# Designing a minibinder against a bacterial STAS domain-containing protein

The target was a bacterial STAS domain-containing protein.

Target sequence: MIHVKERVLNGGTIAVMVDGVLDEAGVMVLKDVFGQHLPEKRKVLLDLEGVVHVTREGIGFLYEIREAVNITNLPEFVKLETRARKI

Starting binder: SKEKFYEKIKEYVKNNPELLSDPEKQIKVFIEMYKEEFPDEDVEDEELRKKLKKEALQFLYYLKN

The two are predicted to dock like this:
């Protein structure tokens, strides 16, 4: 189960805060959220501070969006996994 | 290095798969192995323990699923 909150920061960046489990269902929610902001050329900050579990599907999604969205509080092991996949 | 640390965790879990069903032991083992790999860090520091607890549960959940 994932909970997503959005806030507009000074300068117009959209902060997207996520709590819970980043799984396939959570990816679909985030795709919908990002689909509303990225076509409008808005800067997006994805904050994963509240994520307690992430699945392989979640990691794959984070890898896919890594250059389109600024990600903060990424779990340490995910950083290592996404680095390896760049090859 | 942290890459080496996580590889050691993966190997330990491979040899001790019952750990995947015990969150309290997951935290304990993760912190103990962290101390061995990074002896200069103070694992009794409250903020570091909170971070390691979160990382342990995140990684072990990932390995289980």

All structures and binding outcomes here were predicted by computation, and none was measured.

(1) K2R replaced a lysine in the binder's first helix that lay against target E76. This variant was predicted to be a weaker binder than the starting design, which remained the incumbent. Arginine kept both the positive charge and the E76 contact, and binder E55 no longer sat close to E76's like charge, so the contacts did not explain the loss.

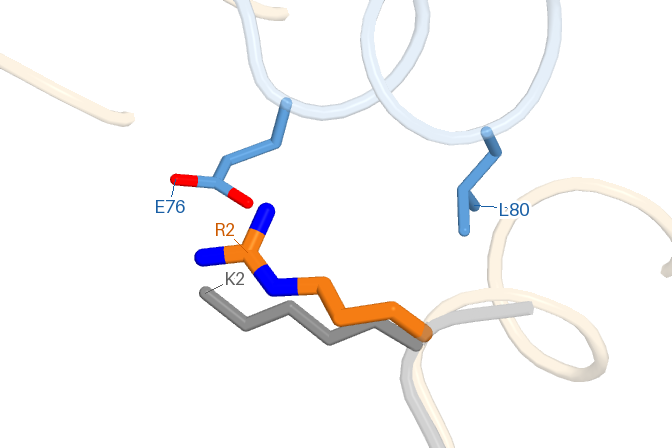
K2R beside target E76 and L80, with the old side chain gray, the new one orange and target residues blue. Only one of the repeated predictions is pictured each time, with dashes for its possible hydrogen bonds; the discussion ignores those that don't recur across predictions.

(2) Y61N changed a fourth-helix tyrosine that rested on target H53. With it applied, predicted binding stayed about the same, and the incumbent was kept. Asparagine still touched H53 and added a hydrogen bond to the target's V52 backbone, while binder N65 gained one to H53. Polar contacts apparently could stand in for the ring.

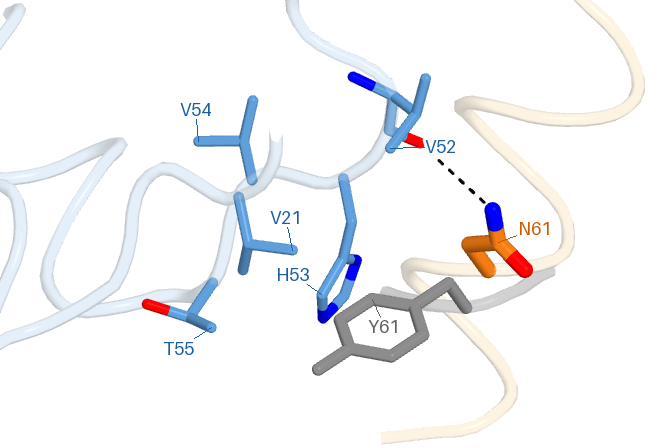
Y61N with target V52, H53 and V54.

(3) Y62W enlarged the neighboring tyrosine, which hydrogen-bonded to target R56 and nestled against R56, I59 and F77. Afterward, the binder showed a large loss in predicted affinity. No reliable binding pose emerged, perhaps because tryptophan's double ring fitted poorly in a space suited to tyrosine.

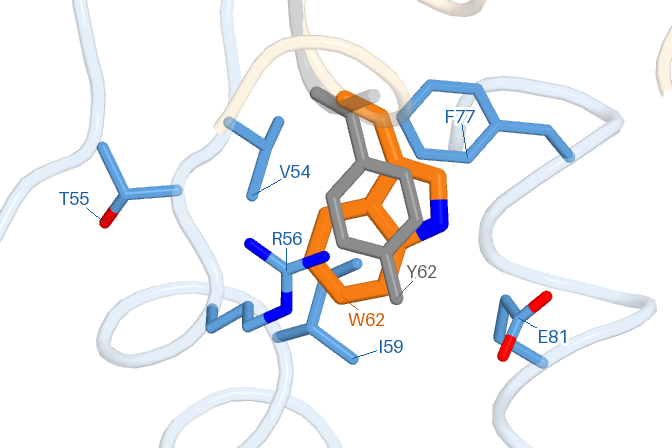
Y62W with target R56, I59 and F77.

(4) Y6P replaced a first-helix tyrosine touching target E76, F77 and L80. It was a setback for modelled binding, and the binder's placement became uncertain. Proline removed the aromatic surface and, lacking a backbone hydrogen-bond donor, probably disturbed the helix too.

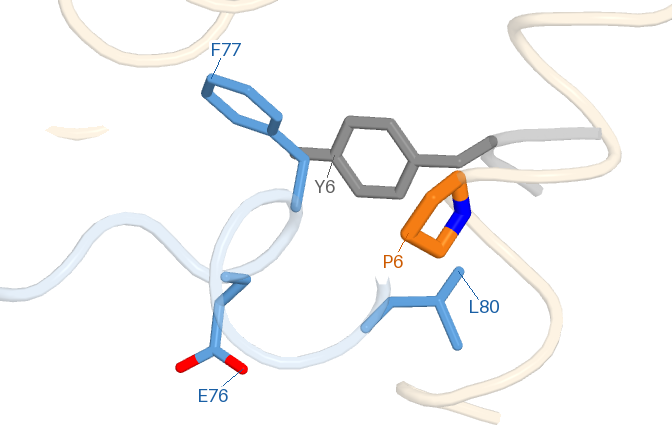
Y6P with target E76, F77 and L80.

(5) Y62Q put glutamine where tyrosine had met target R56, I59 and F77. Predicted affinity was sharply reduced, with no dependable model of the complex. Glutamine can form hydrogen bonds but has no ring, suggesting that a polar tip could not replace tyrosine's packing.

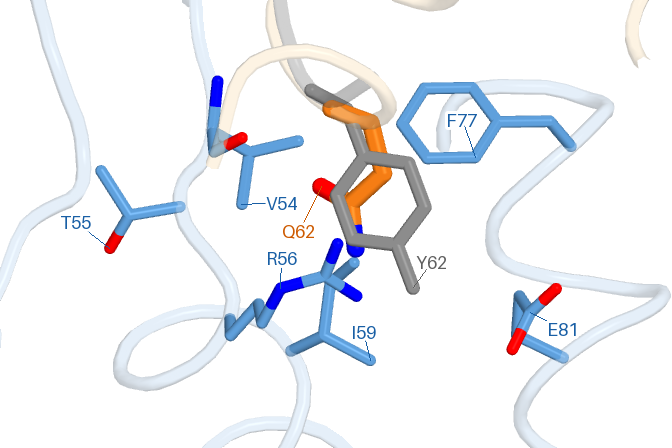
Y62Q laid onto the incumbent's pose, near target R56, I59 and F77.

(6) K54Y removed a fourth-helix lysine that formed a salt bridge with target E49 and a hydrogen bond to its backbone. The variant underperformed the incumbent in predicted binding, and its contacts could not be assigned. A flexible, positive side chain likely suited this acidic loop better than a neutral ring.

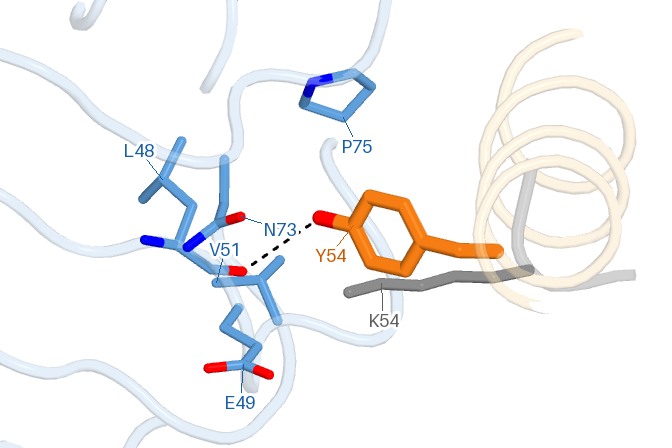
K54Y with target L48, E49 and V51.

(7) Y6F took the hydroxyl off the ring lying against target E76, F77 and L80. This variant was predicted to be a stronger binder and became the incumbent. Phenylalanine kept those contacts. Meanwhile, binder E55 escaped its close approach to the charge of target E76, touched P75 and hydrogen-bonded to the backbone of E76 and F77. A more hydrophobic ring may have suited the patch and let E55 settle more favorably.

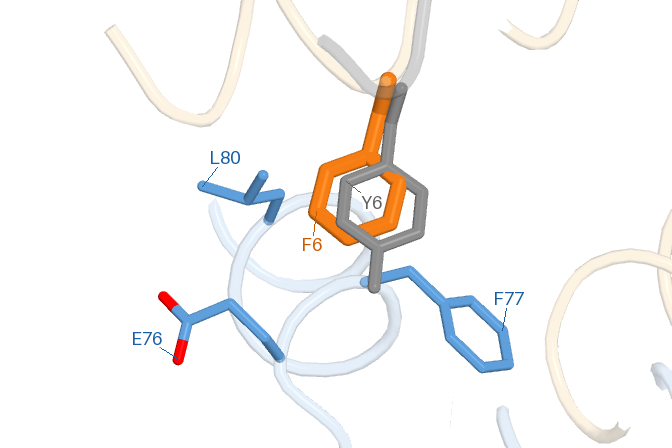
Y6F with target E76, F77 and L80.

(8) E3D, K54R and E55N came together. Binder E3 had touched target L80, K54 had held target E49, and E55 had bonded to the target's E76 and F77 backbone. With these applied, predicted binding weakened greatly, leaving no trustworthy pose. Even modest chemical changes may have upset the reach and geometry of the hydrogen bonds, though no single substitution could be blamed.

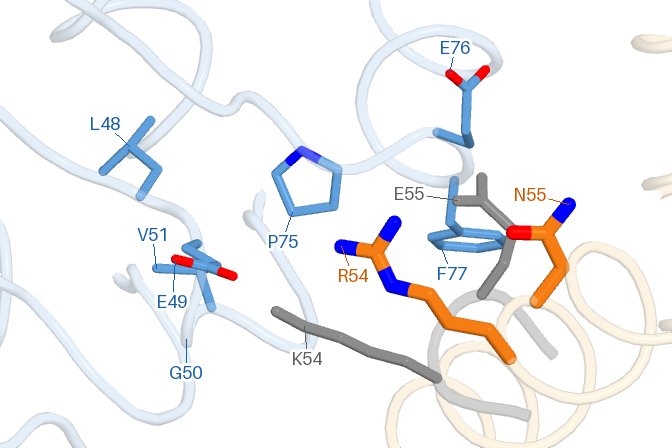
K54R and E55N with target E49, P75, E76 and F77.

(9) K10Y, Q58I and Y62R altered both contacting helices. Binder K10 had only grazed target E81, while Q58 had bonded to the target's V51 backbone and touched P75 and F77. Binder Y62, besides its packing, now hydrogen-bonded to target R56 and E81. After these substitutions, the binder showed a steep loss in expected affinity and could not be placed reliably. Losing Y62 was a plausible cause, but its share was not isolated.

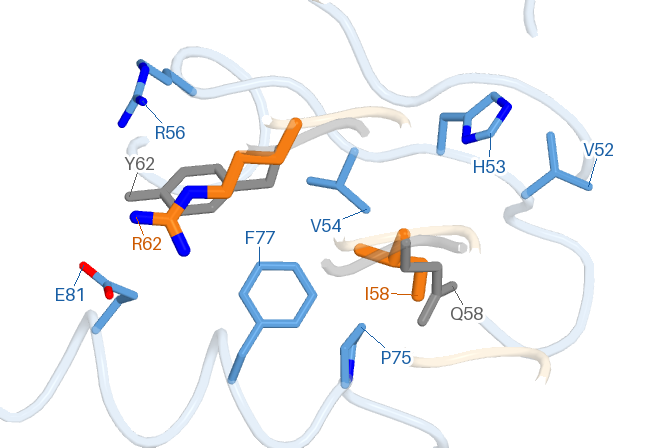
Y62R and Q58I laid onto the incumbent's pose, near target V52, R56, F77 and E81.

(10) F6K, E55L and Q58H changed the binder residues around target F77: F6 and Q58 had leaned on it, and E55 had bonded to its backbone. The combination was a major setback for predicted binding, and the interface was left unresolved. A charge beside hydrophobic residues and a leucine side chain unable to accept hydrogen bonds could both have contributed.

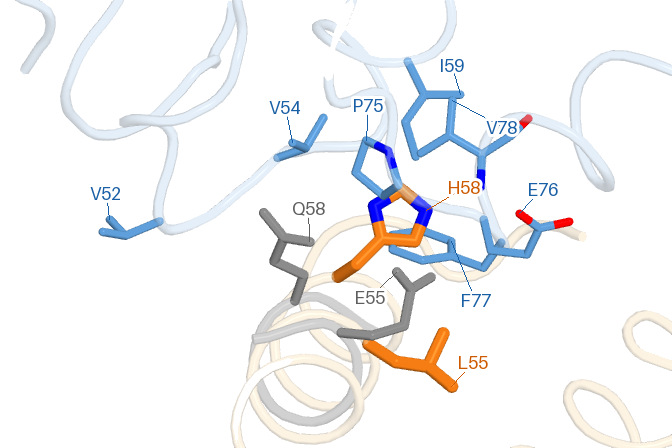
Q58H and E55L laid onto the incumbent's pose, near target P75, E76 and F77.

(11) K54I, Y61N and Y62R replaced the lysine paired with target E49, the tyrosine on target H53 and V54, and the tyrosine against target R56, I59 and F77. Computed affinity was greatly reduced, with no credible pose. Since Y61N alone had been tolerated in the starting design, suspicion fell mainly on the other two.

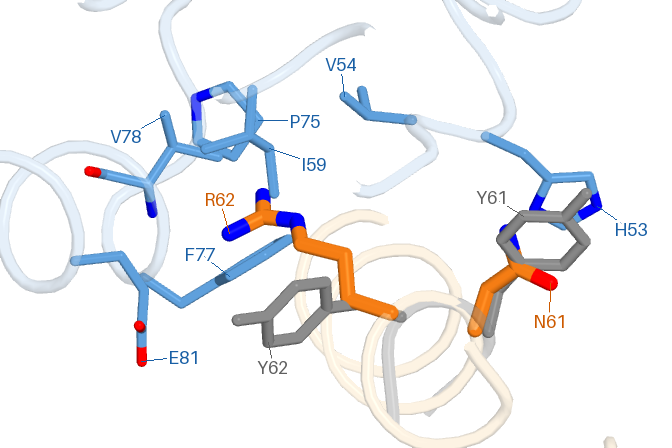
Y62R and Y61N laid onto the incumbent's pose, near target H53, V54, I59 and F77.

(12) K2H, E55K and Y62D changed two binder residues touching target E76, plus the tyrosine beside target R56, I59 and F77. The set fell far short of the incumbent in predicted binding, and its contacts remained uncertain. Lysine's side chain could not accept hydrogen bonds as glutamate's had, and aspartate offered little hydrophobic surface; either might have mattered.

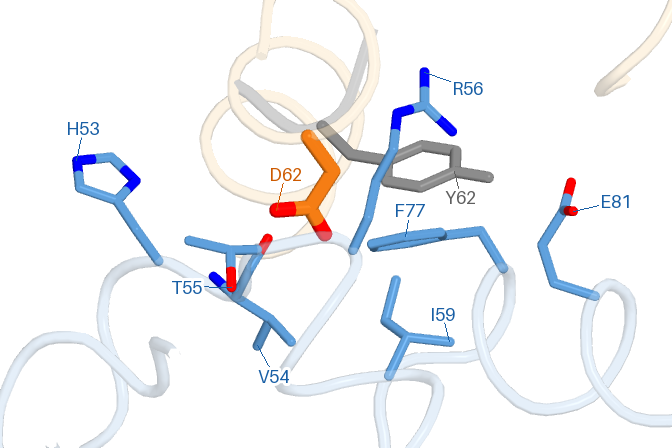
Y62D laid onto the incumbent's pose, near target R56, I59 and F77.

(13) Q58V, F59Y and Y61S reworked the fourth helix. Binder Q58 had bonded to the target's V51 backbone, F59 had touched target F77, and Y61 had covered target H53 and V54. This variant was predicted to be a stronger binder and became the incumbent. Binder V58 sat against target V52 and F77, Y59 kept the F77 contact, and S61 hydrogen-bonded to target H53. Binder N65 also bonded to H53, and K54 reached the target's L48 backbone. Compact hydrophobic packing and polar partners for the histidine probably helped, but the credit belonged to the set.

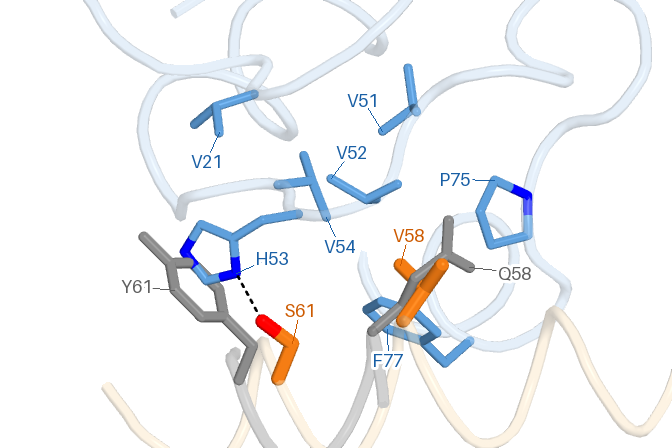
Q58V and Y61S with target V51, V52, H53 and F77.

(14) Y59F, Y62D and N65R changed both binder tyrosines touching target F77, along with the terminal asparagine bonded to target H53. With these applied, modelled binding weakened severely, and no clear pose remained. The result echoed every other replacement of Y62, although the accompanying substitutions may have added to it.

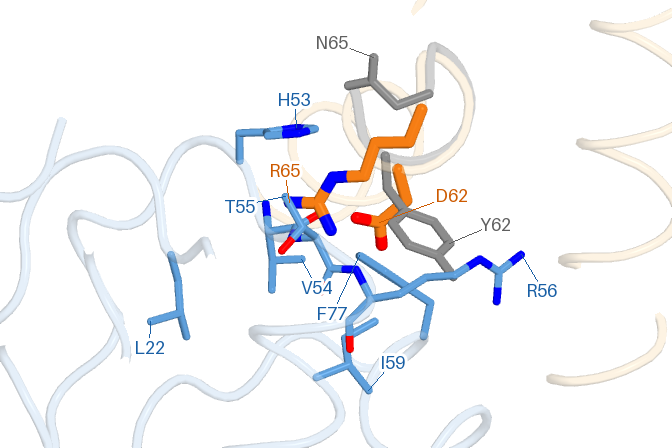
Y62D and N65R laid onto the incumbent's pose, near target H53, R56, I59 and F77.

(15) E3M, K54N and Y59F replaced binder residues contacting, respectively, target L80, the L48 and E49 backbone, and F77. Afterward, the binder showed a loss in predicted affinity. Binder F59 still met target F77, but M3 only brushed target L80, and N54 scarcely reached target E49 and V51. Asparagine was probably too short to keep lysine's hydrogen bonds, though it was not tested alone.

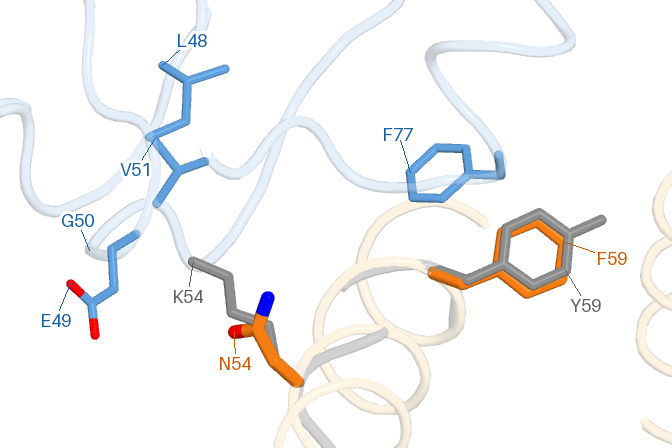
K54N and Y59F with target L48, E49, V51 and F77.

(16) I27V, L60M and N65Q changed two helical binder residues with no lasting target contact, plus the asparagine bonded to target H53. Together they were an improvement for predicted binding and were kept. Binder Q65 preserved the hydrogen bond and packing with H53, while Y62 gained contact with target V54. Longer reach at the terminus or altered packing within the binder might have helped; the effects could not be separated.

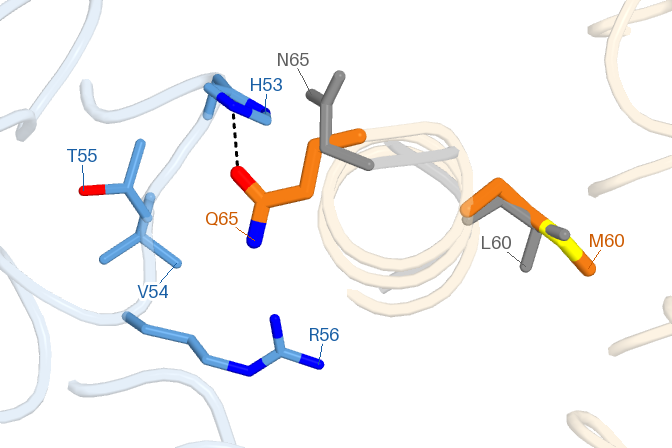
N65Q and L60M with target H53, V54, T55 and R56.

That last variant was the best overall, with far better predicted binding than the start. It carried Y6F, I27V, Q58V, F59Y, L60M, Y61S and N65Q.

Final binder: SKEKFFEKIKEYVKNNPELLSDPEKQVKVFIEMYKEEFPDEDVEDEELRKKLKKEALVYMSYLKQ

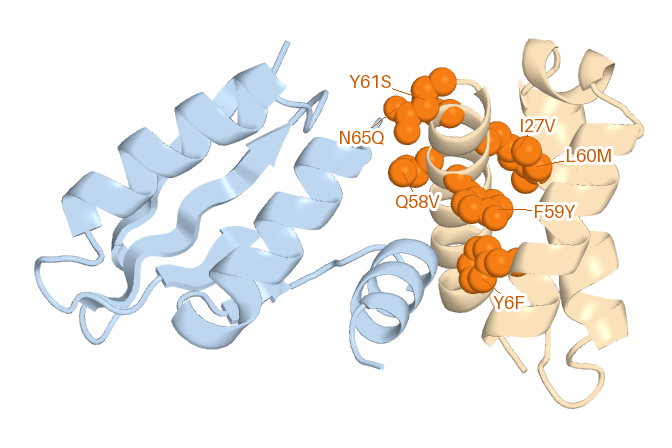
The final complex, with the target pale blue, the binder pale orange and side chains differing from the start as orange spheres.

The predictions favored hydrophobic packing around target F77: phenylalanine at binder position 6, a compact valine at 58, an aromatic ring at 59 and tyrosine at 62. Single substitutions supported the choices at 6 and 62, whereas 58 and 59 changed only in combinations. Binder Y62 ended up against target V54, R56, I59 and F77 without its earlier hydrogen bonds, suggesting that its shape mattered.

Around that center, the favored polar side chains were a long lysine at binder position 54 for the target's L48 and E49 backbone, glutamate at 55 for the E76 and F77 backbone, and hydrogen-bonding partners for target H53 at 61 and 65. Binder K2 added a salt bridge to target E76, and E3 rested on target L80.

The predictions argued against proline at binder position 6, arginine at 2 and replacing K54 or, on evidence from combinations only, E55. Above all, they favored keeping Y62: every variant without it was predicted to bind far more weakly.